# Minibinder variants against methylated-DNA--protein-cysteine methyltransferase

The target was methylated-DNA--protein-cysteine methyltransferase from Actinomycetota, or possibly one domain of it.

Target sequence: MLFTSKFSSPIGSIRFVSTADNLKQVILPTQSLSARLSHDLESKEIPLLLQCAEQLEDYFLGKRKVFSLPLEPEGTPFQVKAWMALCSINYGETVTYGQQAKAVGVPNGARPVGSANALNPLPIILPCHRVIGSDGKLRGYAGGTDQLHIKEFLINHERANF

Starting binder sequence: SSEEFEGDAFDGLLTEEERRERDKRNFRQMIEFAKKNKITQESLLLFILKKSFKEYPDLKEEHPDFFEGLKKRVQ

This is the structural model for those sequences.
């Protein structure tokens, strides 16, 4: 059984998808709810989803820099490894795709880690917005049709509050 | 990118033994990464370790103090 709820934020409406115990997806305003969610979804603010909303509210207020949520992102072994490397990037800081690739043991793998980041099911919480090109350009961001403005917002938000 | 690479690209071509050794190697690399770096979302790391121990119980014995410390911090 999967549960879903919406959270109103400065970047628009964010949707959460979880089991009773673990957060599985964060869906940004420019992303569609994926048809790959083959389970029945129940719109219900279970305790976990209320906790997610509270922590994201505090994040956007500049009060929270580290999330404490039970996570269950689905992905290939490489994707999960790339996402785990995101968790070493501090709030208000950025690294390059090459630095992320080196951290996962694939020093020439900037492109594959970028592809893994594009498929990050838990944006903001797994901070793929903190990864940029070596030339300082943002390159891309997870899901949707208009995503770079969200990435820029998150980077600037964190820099202003760190 | 649609391009595959060593860790994931050849999964369908690996023998069962080769897949298991690749998975165990990836586990050990992630532990070494986590020992060298401050991990800001430790619940993800805990999820990854628990999933690995379910598939490969012998890995639990390789870093017992690390795992027990992580459990306490995420609790």
């Amino acid at each position: 059984m999967l549960f879903t709820s919406k959270f109103s934020s400065p970047i628009g409406s964010i949707r959460f998808v979880s089991t009773a115990d673990n957060l599985k997806q964060v869906i940004l305003p420019t992303q569609s709810l994926s048809a790959r969610l083959s389970h029945d979804l129940e719109s219900k603010e279970i305790p976990l989803l209320l906790q997610c909303a509270e922590q994201l509210e505090d994040y956007f207020l500049g009060k929270r820099k580290v999330f404490s949520l039970p996570l269950e992102p689905e992905g290939t072994p490489f994707q999960v490894k790339a996402w785990m490397a995101l968790c070493s990037i501090n709030y208000g800081e950025t690294v390059t795709y090459g630095q992320q690739a080196k951290a996962v043991g694939v020093p020439n793998g900037a492109r594959p880690v970028g592809s893994a980041n594009a498929l990050n099911p838990l944006p903001i919480i797994l901070p793929c917005h903190r990864v940029i090109g070596s030339d300082g350009k943002l390159r891309g961001y997870a899901g949707g049709t208009d995503q770079l403005h969200i990435k820029e917002f998150l980077i600037n938000h964190e820099r202003a509050n760190f | 990118s649609s391009e595959e690479f060593e860790g994931d690209a050849f999964d369908g071509l690996l023998t069962e033994e080769e897949r298991r050794e690749r998975d165990k190697r990836n586990f050990r690399q992630m532990i070494e990464f986590a020992k060298k770096n401050k991990i800001t979302q430790e619940s993800l790391l805990l999820f990854i370790l628990k999933k690995s121990f379910k598939e490969y119980p012998d890995l639990k014995e390789e870093h017992p103090d690390f795992f027990e410390g992580l459990k306490k911090r995420v609790q």

All structures and outcomes here were computed rather than measured, so every effect on binding should be read as a prediction.

## The binder's N-terminal loop and helix 2

The first variant carried S1T, at a binder serine that made no lasting contact with the target. It ranked level with the starting design, which remained the incumbent. Thr1 did not engage the target either, which probably explains the neutral result, although binder Asp8 lost its hydrogen bond to target Thr76.

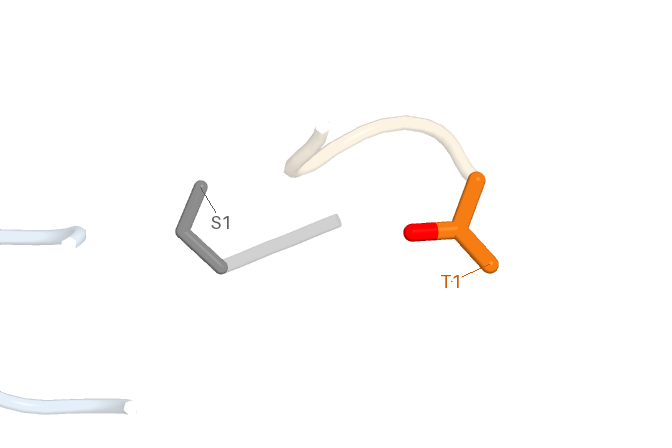
S1T is shown with the old binder laid onto the new pose, the old side chain gray and the new one orange, and no target residue (blue in the close-ups) near enough to draw. Throughout, dashed lines are the polar contacts of just the one model drawn; the text goes by what most predictions agree on, which may be fewer bonds.

S43N replaced a helix 2 serine that hydrogen-bonded to the backbone of target Leu69. The predicted effect was positive, and this variant became the incumbent. Asn43 kept the bond and also rested against target Leu69 and Pro70, while binder Ile39 and Leu45 came into contact with target Met84. The larger amide may have filled the space beside this target loop better while still satisfying its backbone.

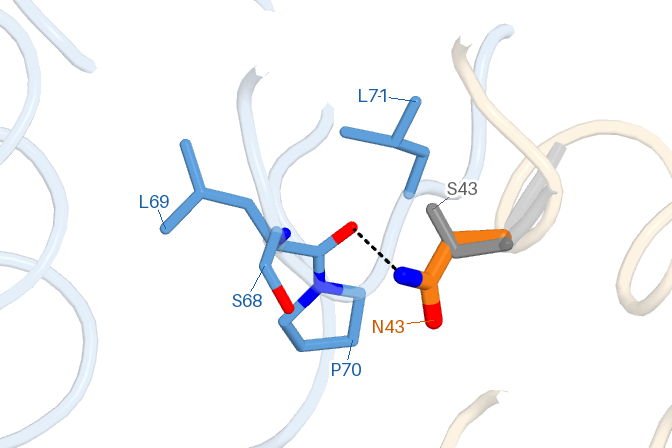
S43N is shown beside target Ser68, Leu69, Pro70 and Leu71.

In the N-terminal loop, F5H changed a phenylalanine that lay against target Asn108 in the incumbent. The variant was a poorer predicted binder and was set aside. His5 found no stable partner, and binder Asp8 lost both its packing against target Phe78 and its hydrogen bond to that residue's backbone. The smaller, more polar ring may have held the loop less well against the target.

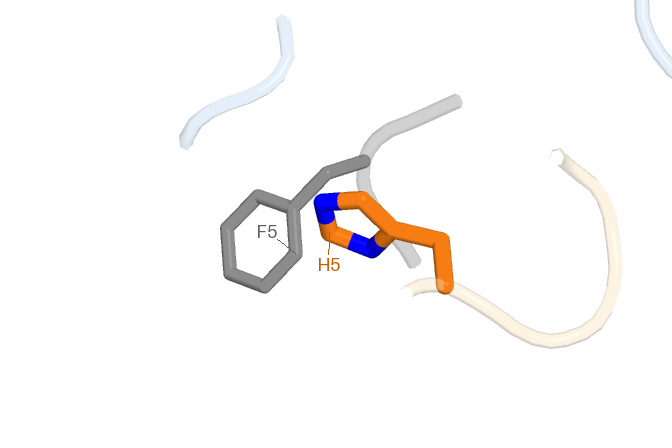
F5H is shown with the old binder laid onto the new pose and no target residue close enough to draw.

F47Y added a hydroxyl to a helix 2 ring that sat against target Glu72 and Pro73. This variant scored below the incumbent. Tyr47 touched the same residues, so its own contacts did not explain the result. Binder Ile39 and Leu45 both lost contact with target Met84, which suggested that accommodating the hydroxyl had shifted the nearby packing.

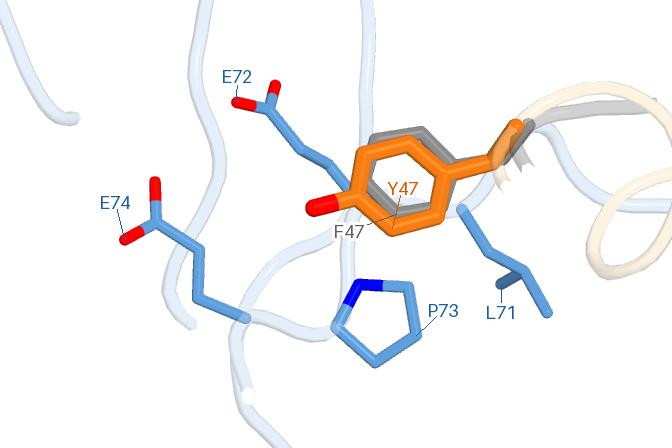
F47Y is shown with target Leu71, Glu72, Pro73 and Glu74.

At the same position, F47N exchanged the ring lying on target Glu72 and Pro73 for a small amide. It gave a predicted gain and joined S43N in the incumbent. Asn47 hydrogen-bonded to target Asn22 and the backbone of target Leu71, so this site seemed to reward a short side chain able to pair with its polar groups.

Farther away, binder Glu6 gained contact with target Val106, and binder Asp23 and Asn26 with target Pro77. Binder Asp8 lost its contacts with target Phe78, and binder Thr40 its packing against target Cys87. A wider adjustment of the pose may therefore have contributed.

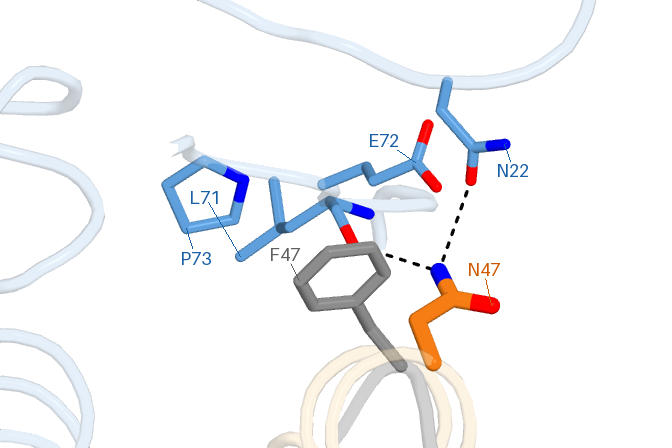
F47N is shown with target Asn22, Leu71, Glu72 and Pro73.

## Helix 1 and the flanking contacts

F33I altered a helix 1 phenylalanine that spanned target Met84, Ala85, Ser88, Ala103 and Val104. The variant ranked far worse than the incumbent. Ile33 still reached Met84, Ala103 and Val104, but not Ala85 or Ser88. Packing was also lost between binder Gln29 and target Lys81, and between binder Leu44 and target Met84. Hydrophobic character alone was apparently insufficient on a patch that the broad ring had covered more fully.

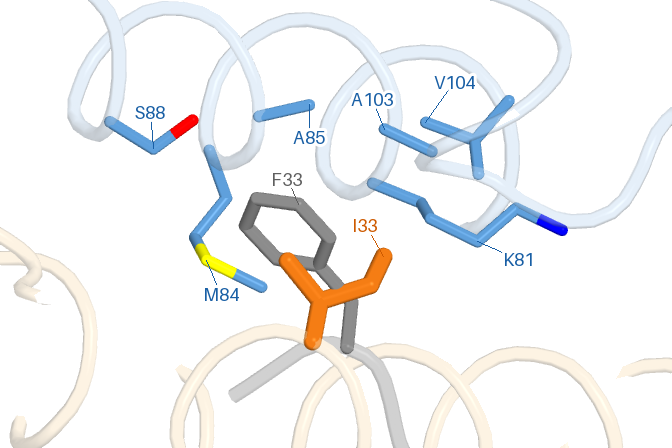
F33I is shown among target Lys81, Met84, Ala85, Ser88, Ala103 and Val104.

Earlier in the same helix, F27K put lysine in place of a phenylalanine that leaned on target Pro77. A large predicted loss followed. Lys27 made no consistent contact, binder Asp23 and Asn26 also came away from Pro77, and binder Glu6 left target Val106. A flexible, charged side chain was probably a poor partner for the nonpolar proline ring.

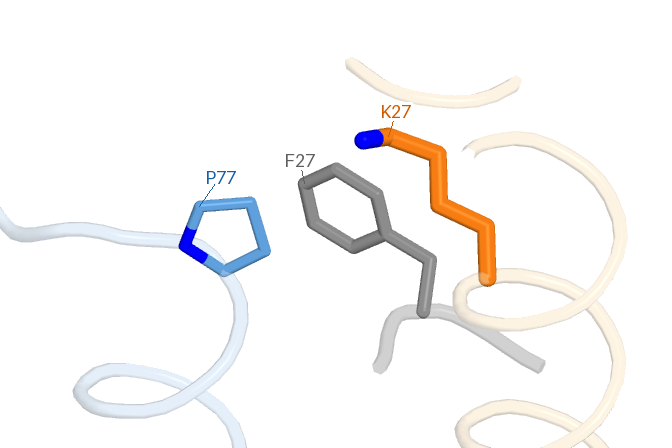
F27K is shown near target Pro77.

G7M introduced a side chain at a binder loop glycine that only grazed target Phe78 and Pro112. Its predicted effect was negative. Met7 settled against Pro112, but binder Glu6 lost contact with target Val106. Glycine permits backbone shapes that other residues disfavor, and that freedom may have been worth more than the added packing.

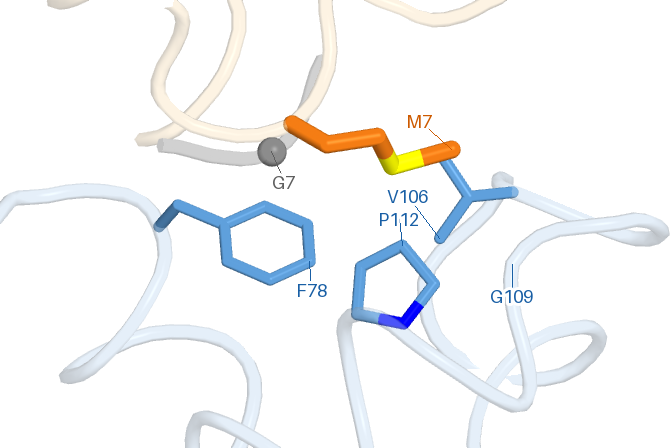
G7M is shown with target Phe78, Val106, Gly109 and Pro112.

Back on helix 2, N47T replaced the asparagine that hydrogen-bonded to target Asn22 and the Leu71 backbone. The variant ranked worse, so Asn47 stayed. Thr47 kept the backbone bond and touched target Glu72, but no longer bonded to Asn22. New packing against target Phe67, Leu69 and Ser88 appeared elsewhere, while the contacts with target Pro77 and Val106 that had arrived with Asn47 disappeared. The amide's ability to bridge Asn22 and Leu71 was plausibly what set it apart from threonine and both aromatic residues.

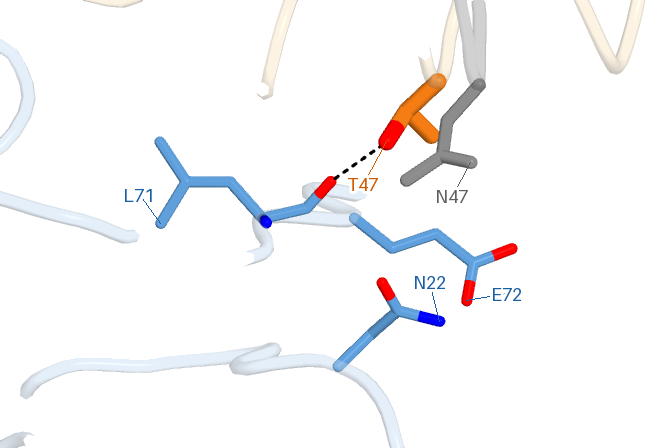
N47T is shown with target Asn22, Leu71 and Glu72.

Binder Asp8, which touched and hydrogen-bonded to target Thr76, was the site of D8Y. The ranking was essentially unchanged, and the incumbent was retained. Tyr8 lay against target Phe78 and Pro112 instead, apparently trading a polar interaction for ring packing of similar value.

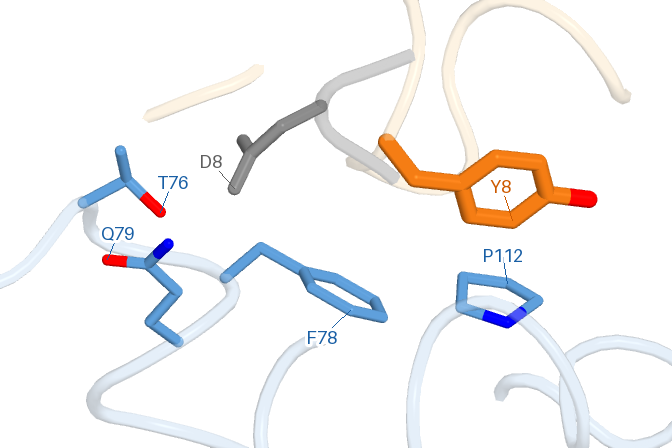
D8Y is shown with target Thr76, Phe78, Gln79 and Pro112.

M30D placed an acid on helix 1 where methionine had rested against target Lys81 and Met84. This was a much poorer predicted binder. Asp30 kept only the Met84 contact. Binder Gln41 gained packing against target Phe67, but binder Asp23 and Asn26 lost target Pro77, and binder Glu6 lost target Val106. No salt bridge formed with Lys81, and the short carboxylate was probably costly to bury where a nonpolar chain had been.

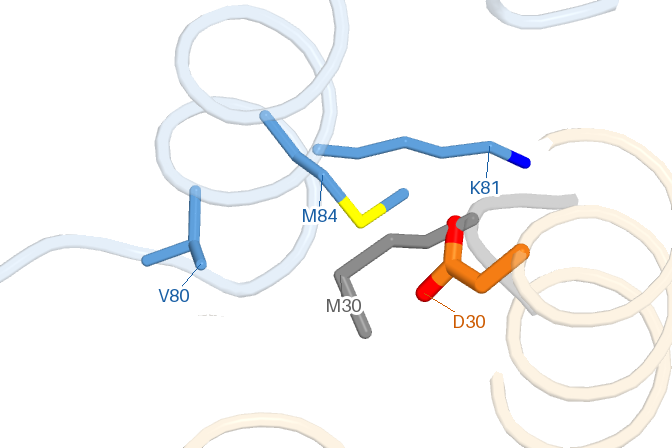
M30D is shown with target Val80, Lys81 and Met84.

F27I swapped the binder ring that contacted target Pro77 for a branched aliphatic side chain. The variant scored above the incumbent and replaced it, with S43N and F47N carried along. Ile27 also touched Pro77, and nothing changed in the other contacts to explain the gain. Taken with the lysine result, this suggested a preference for a nonpolar residue here, perhaps a compact one.

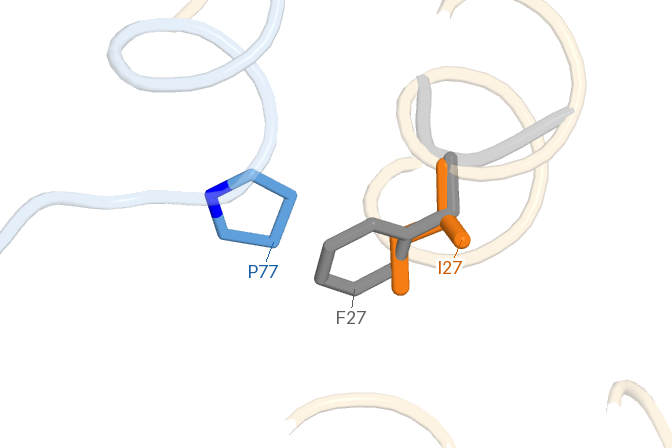
F27I is shown next to target Pro77.

## Helix 2 at the target's hydrophobic patch

L44I changed a binder leucine nestled among target Leu71, Pro73, Met84 and Leu126. The predicted effect was strongly negative. Ile44 kept the other partners but lost Met84, while binder Met30 picked up a contact with target Pro77. Isoleucine branches closer to the backbone than leucine, and that shape may have kept it from spanning the patch or sitting comfortably in the helix.

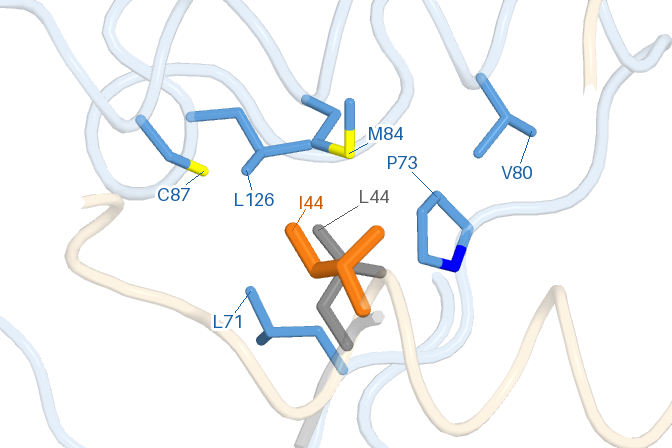
L44I is shown among target Leu71, Pro73, Val80, Met84, Cys87 and Leu126.

L44F put an aromatic ring in place of the same leucine, between target Leu71, Pro73, Met84 and Leu126. It scored about even with the incumbent and was not carried forward. Phe44 retained all those partners and added target Val80, Trp83 and Cys87, and binder Ile39 also reached Cys87. The site appeared to have room for a ring, although more contacts did not improve the ranking. Both tolerated residues touched Met84, which hinted that this contact mattered more than bulk.

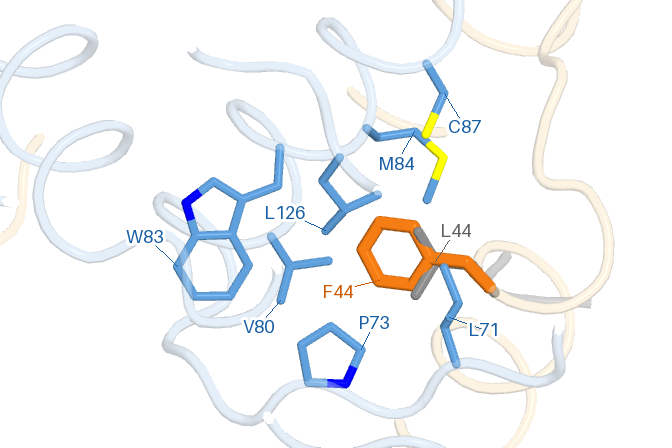
L44F is shown among target Leu71, Pro73, Val80, Trp83, Met84, Cys87 and Leu126.

## Helix 1 along target Pro77 and Lys81

Q29E gave a negative charge to a binder position whose glutamine hydrogen-bonded to target Lys81. The result was a predicted loss. Glu29 formed a salt bridge with Lys81, and binder Gln41 gained packing against target Phe67, so the contacts offered no clear cause. The ion pair may not have repaid the cost of partly removing water from the carboxylate.

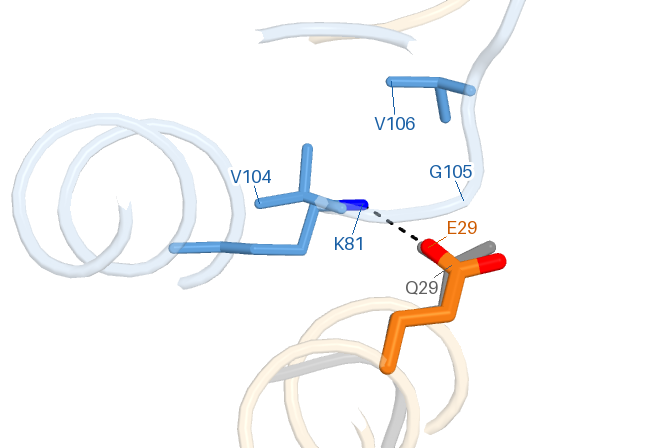
Q29E is shown with target Lys81, Val104, Gly105 and Val106.

Q29N kept the amide that had bonded to target Lys81 but shortened the side chain by a methylene. This variant scored far below the incumbent. Asn29 only brushed target Lys81 and Val104, and binder Phe33 lost its contact with Val104. Asparagine was probably too short to make the bond, and together with Q29E this suggested that both glutamine's length and its neutrality mattered.

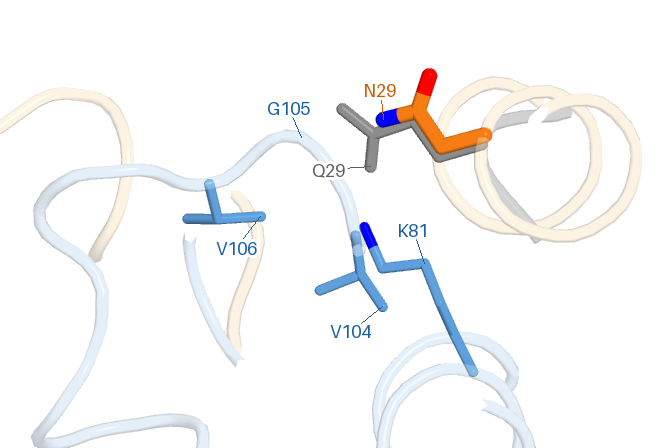
Q29N is shown with target Lys81, Val104, Gly105 and Val106.

With D23W, tryptophan replaced a helix 1 aspartate that touched target Pro77. The predicted loss was large. Trp23 still met Pro77, as binder Met30 now did, but binder Ile27 no longer reached it. Binder Leu44 gained target Val80 while losing target Leu71 and Leu126. The bulky indole seemed to have shifted the binder enough to disturb packing on both helices.

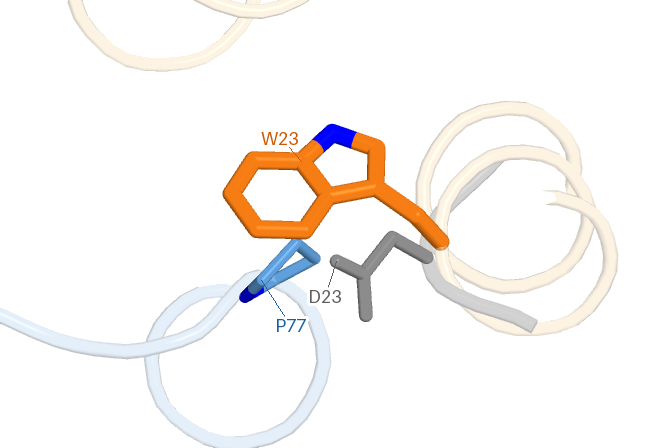
D23W is shown beside target Pro77.

M30F substituted a ring for the binder methionine, which in this incumbent contacted target Val80, Lys81 and Met84. The variant ranked far worse. Its placement on the target was too uncertain for new contacts to be assigned. One possibility, consistent with M30D, was that the site needed a side chain that was both nonpolar and flexible.

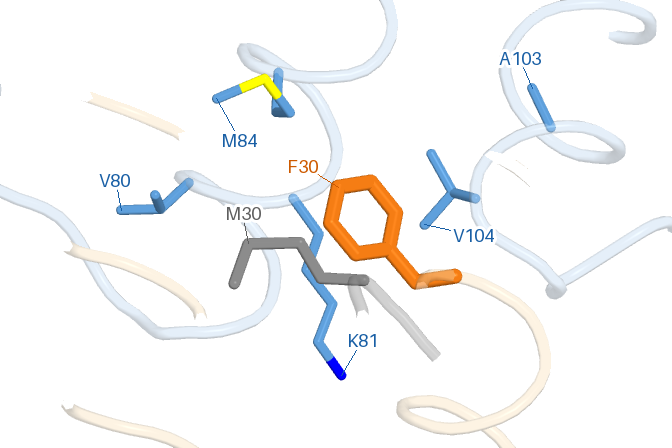
M30F is shown with target Val80, Lys81, Met84, Ala103 and Val104.

## The whole interface

The best design combined S43N, F47N and F27I. It ranked far better than the starting binder, and its interface was predicted with confidence.

Final binder sequence: SSEEFEGDAFDGLLTEEERRERDKRNIRQMIEFAKKNKITQENLLLNILKKSFKEYPDLKEEHPDFFEGLKKRVQ

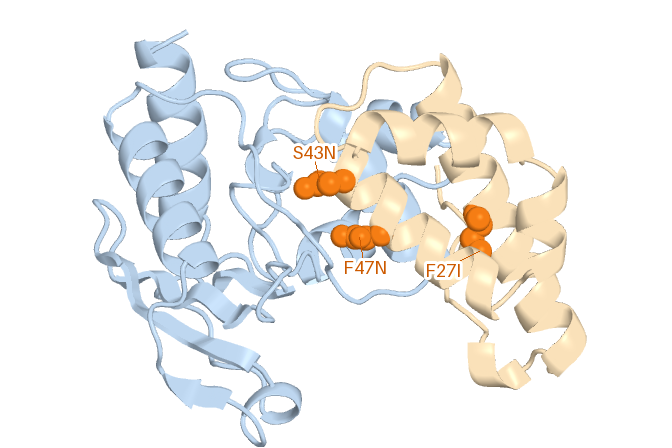
The whole final complex is shown with the target pale blue, the binder pale orange and the side chains that differ from the start as orange spheres.

The predictions favored a closely fitted hydrophobic core around target Met84. On the binder, that meant a flexible methionine at position 30, a broad phenylalanine at 33, and leucine or phenylalanine at 44. Binder Ile39, Leu45 and Ile48 added packing there but were never varied. Against target Pro77, binder position 27 did best with a nonpolar residue, isoleucine ahead of phenylalanine.

Around this core, the predictions favored neutral amides of suitable length: binder Gln29 for target Lys81, binder Asn43 for the backbone of target Leu69, and binder Asn47 for target Asn22 and the Leu71 backbone. The binder's N-terminal loop tolerated the mutations tried at positions 1 and 8, but ranked better with Phe5 and Gly7 left in place.

The binder choices to avoid, by these predictions, were lysine at 27 or aspartate at 30, the extra bulk of tryptophan at 23 or phenylalanine at 30, isoleucine at 33 or 44, a shorter or acidic residue at 29, and an aromatic ring or threonine at 47. Extra contacts or a new salt bridge did not by themselves make a better predicted binder.